The starting design is a 126-residue nanobody that sits on a mostly helical face of its target, ribosomal RNA large subunit methyltransferase H. None of these binders was made or tested, so all structures and binding effects are predictions.

Target: MNISIISIGKLKEKYLKQGIAEYLKRLSAYAKVEVIELPDEKAPENLSEAEMLIVKEKEGIRILDKISDDTHVIALAIEGKQKSSEEFAVSLDRLATYGKSKVAFVIGGSLGLSSEVMKRSNESLSFSKMTLPHQLMRLVLLEQVYRAFRINRGEPYHK

Starting design: QVQLVETGGGLVQPGGSLRLSCTASGFNIKKALERWVRQAPGKGLEWLSGIVPGKGIITYADSVKGRFTISRDNAKNTLYLQMNSLQPDDTAVYFCAAIVLEYSPELGEDVAYDYWGQGTQVTVSS

Predicted starting complex, target first:
């Protein structure tokens, strides 16, 4: 199973880079996992609705350029379905068992994902109704993916 | 060197139909996010419909869903908007726009450029 984390924006904080590197190391025992970091669009302080849409569309075409037609796409969005760690583990196991060899999680920039990216997505996932920085979402996602593999292999980690 | 040229606007009666065309030059439209946007008199821009590269995922604004159809002909490098059941509040300048990824050697990455046509007038009146 190949897992891609497609994320808008470059990490700025060393602690986030280090944390992501650690989870990628841990995950190498379970799956091929990569983080694809794409440039965000510079946005003026006061954007009209039309300008916000253009920013989201520019970021969206970059995301879509990294997704092949046979990829199962999971969008991270506040309006997505919330899952327990156990439910998430079951969902990943089902994707692997039923032949989805490529899975991509997509994380938008500060303005969120374009409607085109959402329409391409096979499902949406939400971690919380709370707003989190999208760079931190990358780390939280990797933790939950790692936890899901530990659950599915019956290894001690999840209580 | 990039150009988008809209044609097919004009005067039509309420309930009528028009087909807008947008011919692109200087880039391959199958590799772009193409869209139609309109501006009614005294109003801001309203996004109508878009089509992405690849399989061509299509999206519509709720205001035009079911009445307007976006399509493209890759061989002619042309984007279309079929507009049916036109009403007076569809009166606007209609723009074709394209977002194109182009590699920047200076940045070492792809840059998204937003190109616009000059617009074509559509008037729906008795």
């Amino acid at each position: 199973m190949n897992i891609s984390i497609i994320s808008i924006g470059k990490l700025k904080e060393k602690y986030l880079k280090q944390g992501i590197a650690e989870y990628l190391k841990r995950l190498s025992a379970y799956a091929k996992v990569e983080v694809i970091e794409l440039p965000d669009e510079k946005a003026p302080e006061n954007l009209s609705e039309a300008e916000m849409l253009i920013v989201k569309e520019k970021e969206g075409i970059r995301i879509l350029d990294k997704i092949s037609d046979d990829t199962h796409v999971i969008a991270l969005a506040i309006e997505g379905k919330q899952k327990s760690s156990e439910e998430f583990a079951v969902s990943l196991d089902r994707l692997a068992t039923y032949g989805k060899s490529k899975v991509a999680f997509v994380i938008g920039g500060s303005l969120g994902l374009s409607s085109e990216v959402m329409k391409r997505s096979n499902e949406s996932l939400s971690f919380s109704k709370m707003t989190l920085p999208h760079q931190l979402m990358r780390l939280v996602l990797l933790e939950q993916v790692y936890r899901a593999f530990r659950i599915n292999r019956g290894e001690p980690y999840h209580k | 060197q990039v150009q988008l040229v809209e044609t097919g606007g004009g005067l039509v009666q309420p309930g009528g139909s028009l087909r807008l065309s947008c011919t692109a030059s200087g880039f391959n439209i199958k590799k772009a996010l193409e869209r139609w946007v309109r501006q009614a008199p005294g109003k801001g821009l309203e996004w109508l419909s878009g089509i992405v590269p690849g399989k061509g995922i299509i999206t519509y604004a709720d205001s035009v869903k079911g009445r307007f159809t976006i399509s493209r002909d890759n061989a002619k490098n042309t984007l279309y908007l079929q507009m049916n059941s036109l009403q007076p509040d569809d009166t606007a300048v209609y723009f074709c726009a394209a977002i194109v990824l182009e590699y920047s050697p200076e940045l070492g990455e792809d840059v998204a450029y937003d190109y616009w046509g000059q617009g074509t007038q559509v008037t729906v009146s008795s």

Numbering is sequential along each chain, not by an antibody scheme. The binder's CDR3 lays Ile99, Leu101 and Ala112 against a target helix bearing Glu57, Lys58, Ile61, Arg62 and Asp65. CDR2 covers a second target helix, around Glu116 and Lys119. In CDR1, Leu33 rests against target Glu116 and Arg35 forms a salt bridge with target Glu57, while framework Trp47 touches target Leu53. Each round mutates the template, meaning the best design so far.

Round 1 changes Ala32 to Phe in CDR1 and is predicted to stabilize the complex greatly. Both side chains only graze target Ile61, so direct contact does not explain the gain. Elsewhere, binder Lys31 gains a salt bridge with target Asp65 and binder Lys55 a hydrogen bond to the backbone of target Leu64, while some packing on target Ile61 and Leu64 is lost. The ring may act by shifting how the loops sit. This variant becomes the template.

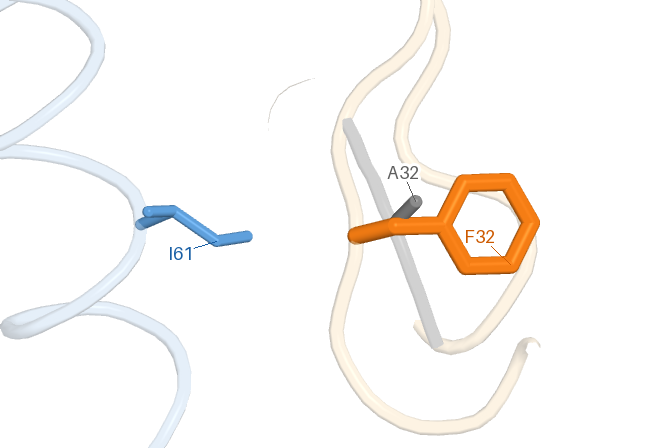
Ala32 to Phe beside target Ile61, with the old side chain gray, the new one orange and target residues blue. Throughout, dashed lines are the polar contacts of just the one model drawn; some don't hold up in repeat predictions, and the text doesn't count them.

Round 2 changes Val52 to Tyr and Thr59 to Gln in CDR2, and is expected to reduce affinity sharply. In the template both residues touch target Glu116, with Thr59 hydrogen bonding to it and also meeting target Ser115 and Lys119. The variant cannot be placed reliably. Longer side chains may not fit this close to the helix, though either mutation could be responsible.

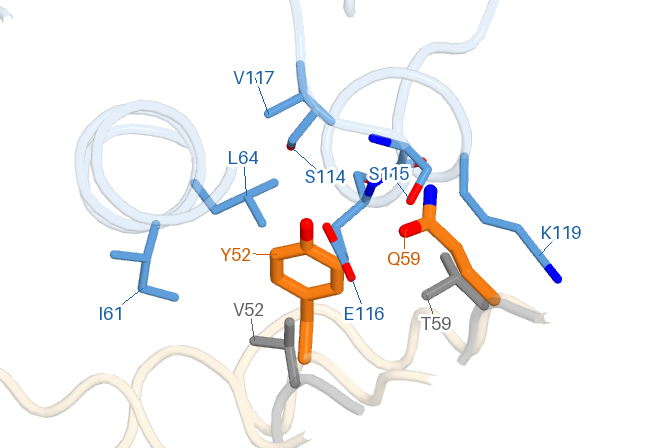
Val52 to Tyr and Thr59 to Gln, overlaid on the template's pose near target Ser115, Glu116 and Lys119.

Round 3, Asp110 to Tyr with Val111 to Ile in CDR3, gives a design far less likely to bind, by the model. Asp110 lies near the like charge of target Asp65, and Val111 only brushes target Arg62. Removing a repulsion should help in principle, but no dependable binding mode emerges, and the old contacts do not say why.

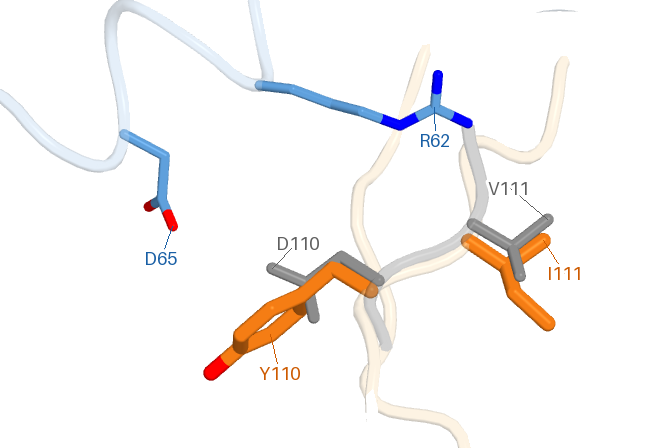
Asp110 to Tyr and Val111 to Ile, with target Arg62 and Asp65.

Round 4 pairs Lys31 to Arg in CDR1 with Thr59 to Lys in CDR2, and is predicted to destabilize the complex severely. The mutations alter both the salt bridge to target Asp65 and a hydrogen bond to target Glu116, and the new arrangement is uncertain. Arginine keeps the charge at 31, whereas lysine at 59 removes a hydroxyl and might repel target Lys119. Neither is tried alone.

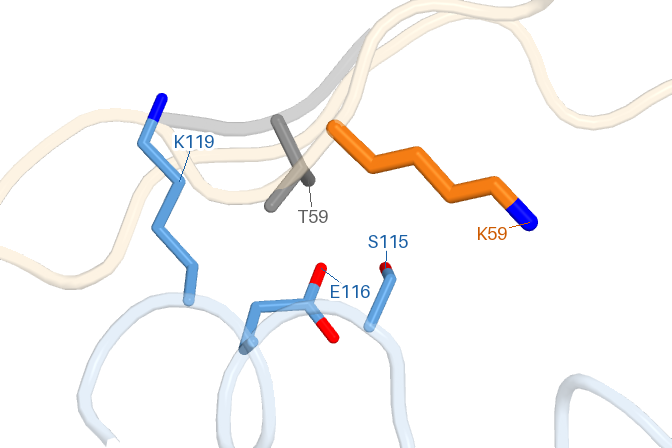
Thr59 to Lys, overlaid on the template's pose beside target Ser115, Glu116 and Lys119.

Round 5 changes Leu33 to Arg in CDR1 and Asp114 to Tyr in CDR3, with a large expected drop in affinity. Leu33 lies against target Glu57 and Glu116, while Asp114 hardly reaches target Ile54 and Lys58. Arginine between two glutamates looks attractive, yet the model finds no convincing fit. Its length may be a problem, or the tyrosine may be.

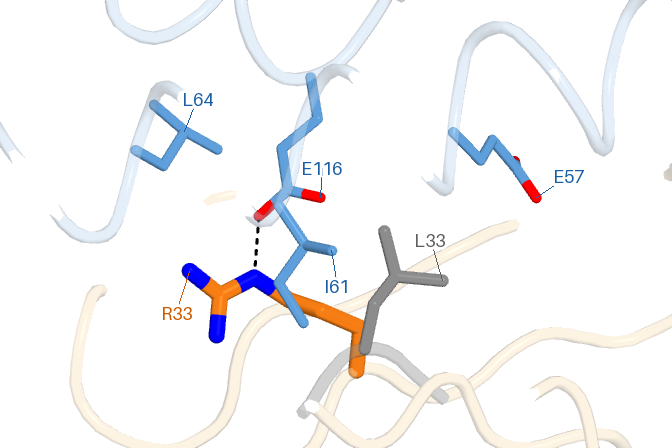
Leu33 to Arg among target Glu57, Ile61, Leu64 and Glu116.

Round 6 changes Lys30 to Asn in CDR1 and leaves predicted affinity about the same. Neither residue keeps a steady contact with the target, which probably explains why losing the charge matters so little. The template keeps Lys30.

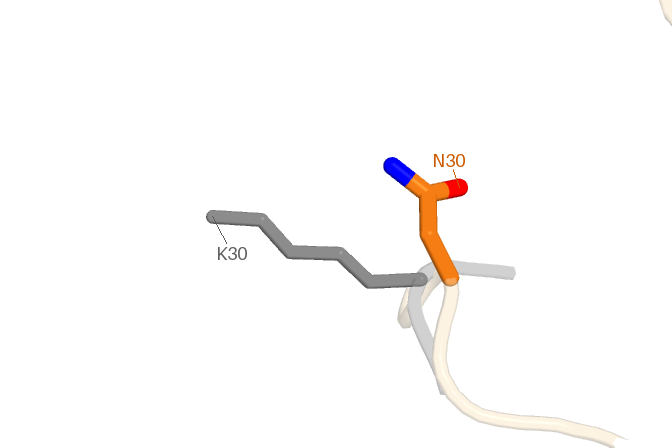
Lys30 to Asn, with no target residue close enough to draw.

Round 7 changes Leu33 to Tyr and is predicted to destabilize the complex strongly. Tyrosine retains leucine's packing against target Glu57 and Glu116, hydrogen bonds to both and also reaches target Ile61. The contacts alone would therefore suggest a gain. Perhaps the ring crowds the site, or burying polar groups costs more than the new bonds repay. A richer set of contacts need not mean a better design.

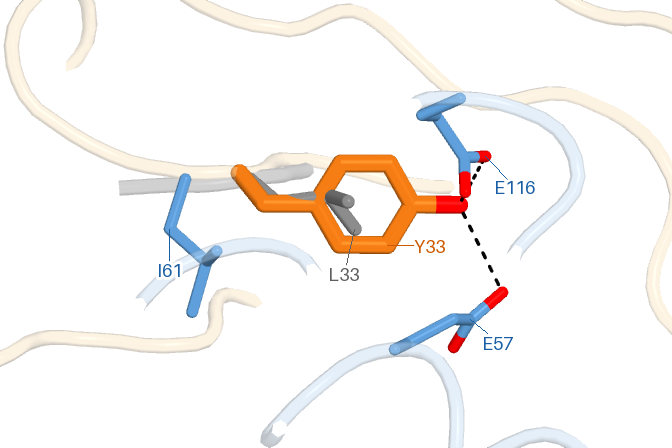
Leu33 to Tyr with target Glu57, Ile61 and Glu116.

Round 8 combines Arg35 to Pro in CDR1 with Glu109 to Val in CDR3, and the model makes binding much less likely. Arg35 pairs with target Glu57, and Glu109 leans on target Pro39 in a loop. The variant's position is unresolved. Proline cannot form the salt bridge and may distort the backbone, but its effect cannot be separated from valine's.

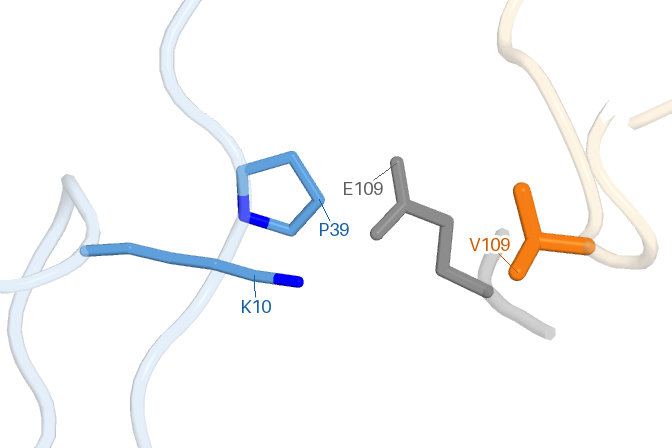
Glu109 to Val, overlaid on the template's pose near target Lys10 and Pro39.

Round 9 changes Lys55 to Phe and Ile57 to Arg in CDR2, and is expected to reduce affinity greatly. Lys55 hydrogen bonds to the backbone of target Leu64 and Ile67, and Ile57 nestles among target Leu64, Glu116, Lys119 and Arg120. No trustworthy complex is predicted. Both mutations are plausible causes, since phenylalanine's side chain cannot donate those bonds and arginine brings positive charge toward basic neighbors.

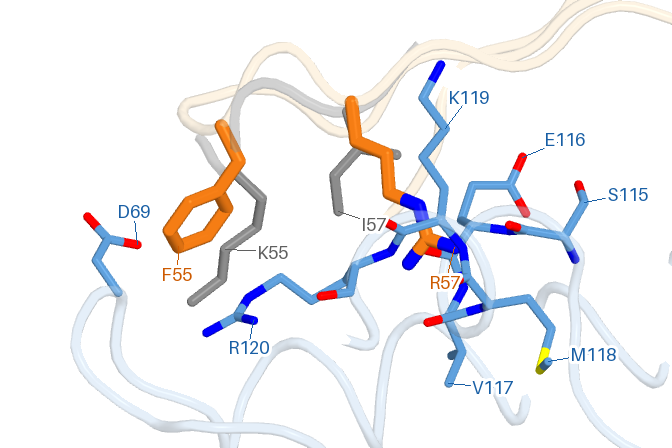
Lys55 to Phe and Ile57 to Arg, overlaid on the template's pose near target Asp69, Glu116, Lys119 and Arg120.

Round 10, Arg35 to His in CDR1 with Leu101 to Phe in CDR3, is predicted to destabilize the complex markedly. Histidine is shorter than arginine and mostly neutral, so it is probably a poor partner for target Glu57. Leu101 fits against target Ile61, Arg62 and Asp65, where a rigid ring may be awkward. With no reliable structure for the variant, both explanations stay open.

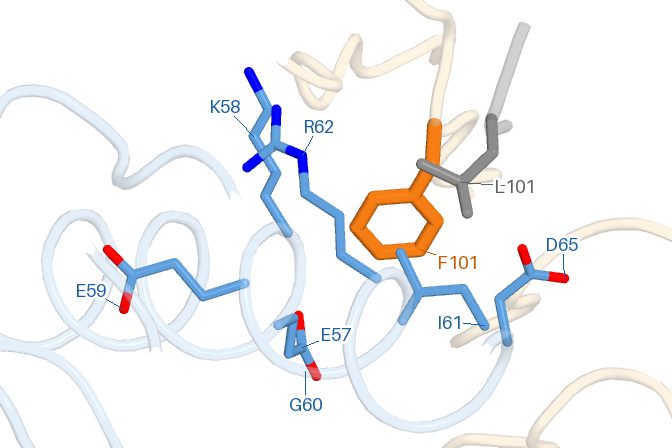
Leu101 to Phe, overlaid on the template's pose along target Lys58, Ile61, Arg62 and Asp65.

Round 11 changes Ala112 to Glu and Asp114 to Val in CDR3, leaving the design far less likely to bind in the model. Ala112 sits against target Lys58, and Asp114 skims that lysine and target Ile54. Glutamate could in principle pair with the lysine, but the variant finds no clear seat. There may be room only for a small residue at 112.

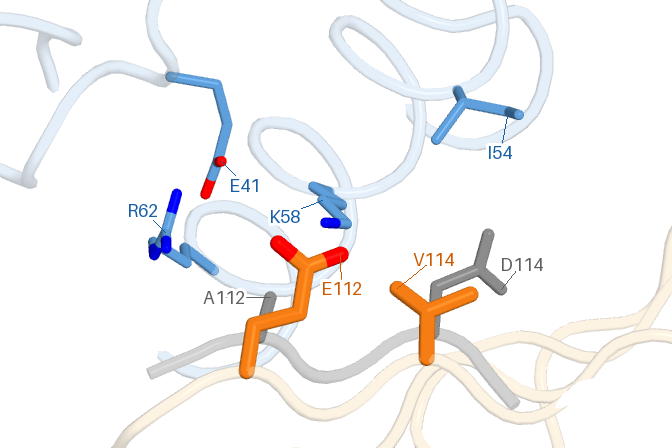
Ala112 to Glu and Asp114 to Val, overlaid on the template's pose with target Glu41, Ile54, Lys58 and Arg62.

Round 12 makes Thr59 to Leu in CDR2 and Ile99 to Tyr in CDR3, and expected affinity falls steeply. Leucine lacks threonine's hydroxyl for bonding to target Glu116, and tyrosine adds bulk where Ile99 meets target Glu57 and Lys58. The pair may disturb both helical contacts at once, though the new geometry is too uncertain to tell.

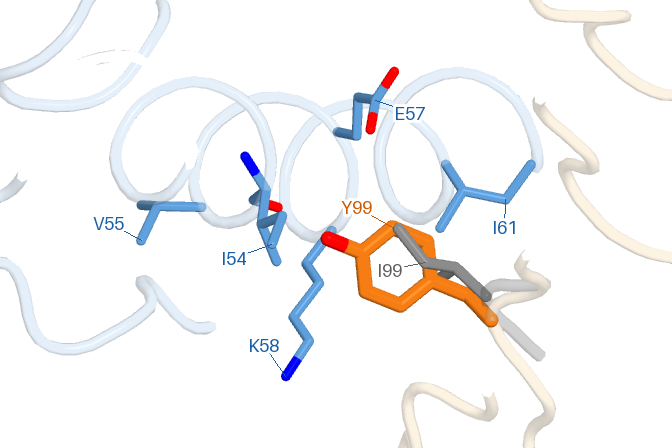
Ile99 to Tyr, overlaid on the template's pose near target Ile54, Glu57, Lys58 and Ile61.

Round 13 changes Ile57 to Val in CDR2, and the complex is predicted to be about as stable as before. One carbon smaller, valine loses touch with target Leu64 but still meets target Glu116, Lys119 and Arg120. That extra reach appears dispensable. The template retains Ile57.

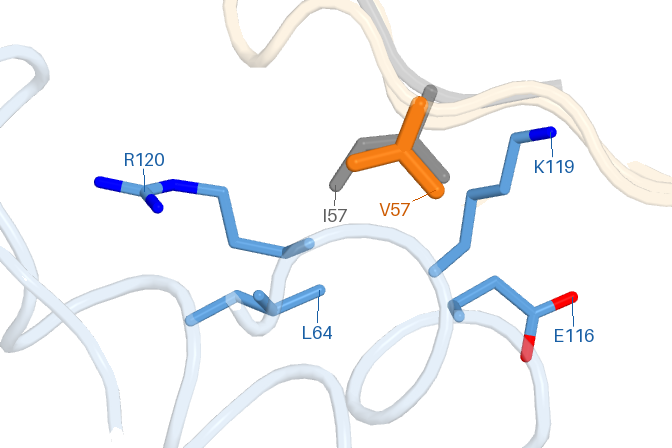
Ile57 to Val among target Leu64, Glu116, Lys119 and Arg120.

Round 14 changes Asp110 to Ile in CDR3 and is expected to reduce affinity drastically. The like charge beside target Asp65 is gone, yet the model can no longer settle the binder on the target. As in round 3, the contacts offer no explanation, but here the loss traces to position 110 alone. Aspartate may help shape the loop or keep it solvated.

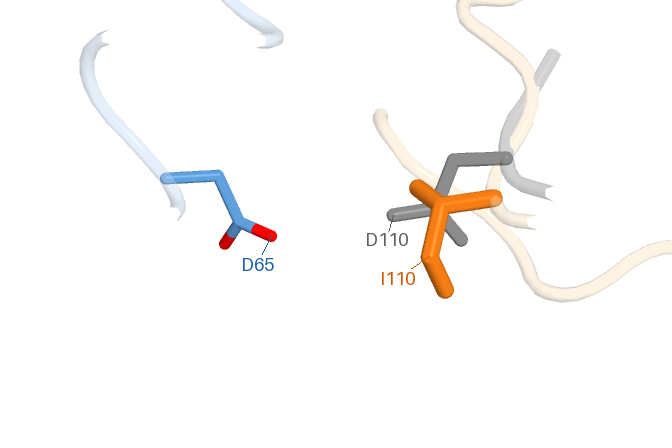
Asp110 to Ile beside target Asp65.

Round 15 joins Leu33 to Phe in CDR1 with Ala112 to Met in CDR3, and is predicted to destabilize the complex heavily. Both mutations add bulk, the first by target Glu57 and Glu116 and the second by target Lys58. The resulting contacts cannot be read reliably. Crowding would fit every replacement tried at these positions, without proving which matters here.

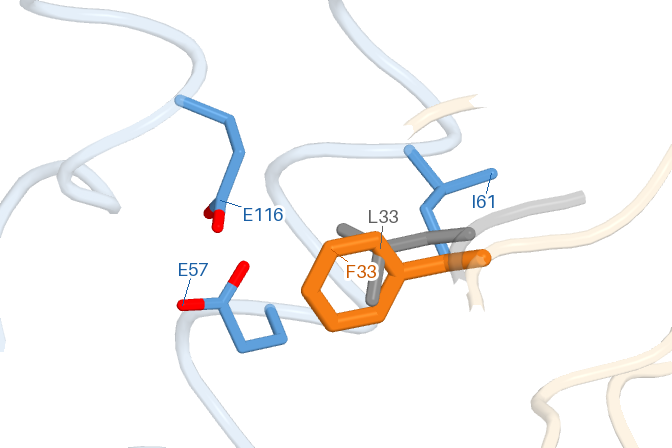
Leu33 to Phe with target Glu57, Ile61 and Glu116.

Round 16 changes Val52 to Asn in CDR2 and Ala112 to Glu in CDR3, and by the model binding becomes far less likely. Small nonpolar groups against target Glu116 and Lys58 give way to polar ones, and no well-defined complex results. Close packing may count for more at these spots than possible polar partners.

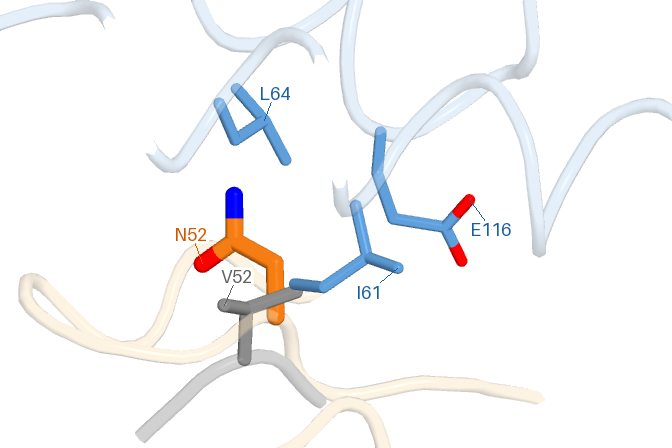
Val52 to Asn, overlaid on the template's pose near target Ile61, Leu64 and Glu116.

Round 17 changes Gly50 to Asn and Gly54 to Ser in CDR2, and is expected to enhance affinity. Gly50 scarcely reaches target Glu116, whereas Asn50 rests against it and hydrogen bonds to both it and target Glu57. An amide can donate to carboxylates, and here it displaces no existing side chain. Position 54 has no lasting target contact before or after, though neighboring Lys55 gains packing against target Leu64. The contacts point toward Asn50, but neither mutation is isolated. Both enter the template.

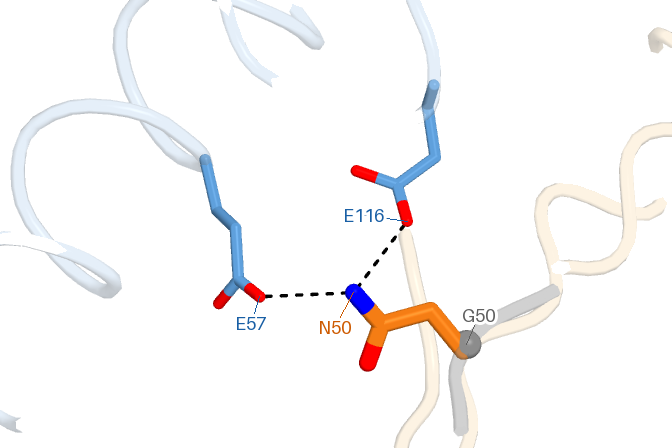
Gly50 to Asn with target Glu57 and Glu116.

Round 18 changes Lys30 to Asn and Phe32 to Ala in CDR1, and is predicted to stabilize the complex. Asn30 lightly touches target Asp65, where lysine had no steady contact, and position 32 still only grazes target Ile61. Binder Ile57 gains packing against target Arg120, while binder Lys55 loses its hydrogen bond to the backbone of target Leu64. These shifts do not clearly explain the gain. Since Asn30 was neutral earlier and Phe32 was favorable, their effects seem to depend on the surrounding sequence. Both mutations are kept.

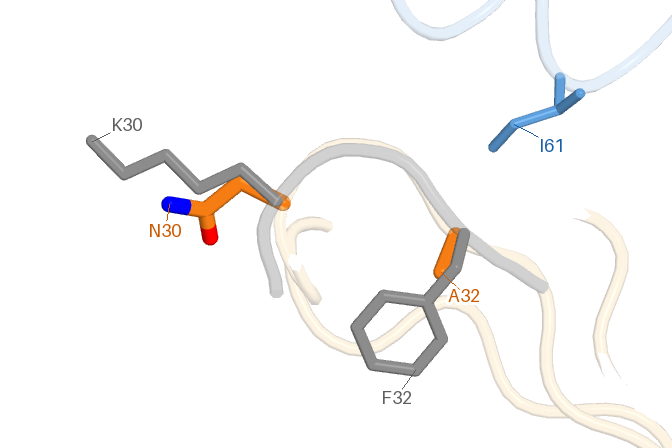
Lys30 to Asn and Phe32 to Ala, with target Ile61.

The round 18 design is the best overall, with a confidently modelled interface, and is predicted to be far more likely to bind than the start. Its net mutations are Lys30 to Asn, Gly50 to Asn and Gly54 to Ser.

Final design: QVQLVETGGGLVQPGGSLRLSCTASGFNINKALERWVRQAPGKGLEWLSNIVPSKGIITYADSVKGRFTISRDNAKNTLYLQMNSLQPDDTAVYFCAAIVLEYSPELGEDVAYDYWGQGTQVTVSS

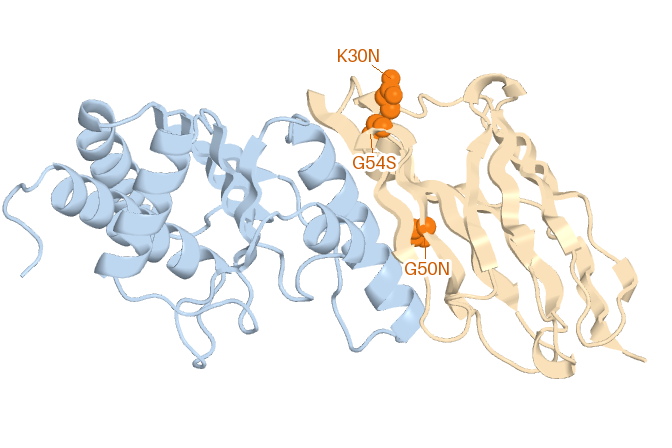
The whole final complex, with the target pale blue, the binder pale orange and side chains that differ from the start as orange spheres.

The predictions favor a binder that surrounds target Glu57 and Glu116 with a positive charge at Arg35, compact hydrogen bond donors at Asn50 and Thr59, and modest aliphatic side chains at Leu33 and Val52. Around this center, binder Ile99, Leu101 and the small Ala112 lie along the target helix from Glu57 to Asp65, and binder position 57 accepts isoleucine or valine against target Lys119 and Arg120. Binder Lys31 and Lys55 supply positive partners for target Asp65 and Asp69.

The clearest things to avoid, each predicted from a single mutation, are tyrosine at binder position 33 and isoleucine in place of binder Asp110, despite that aspartate's acidic neighbor. Paired mutations suggest, less firmly, that Arg35 and Thr59 should stay and that side chains already lying against the helices should not grow. The predictions favor preserving that close fit and adding small polar groups where there is room.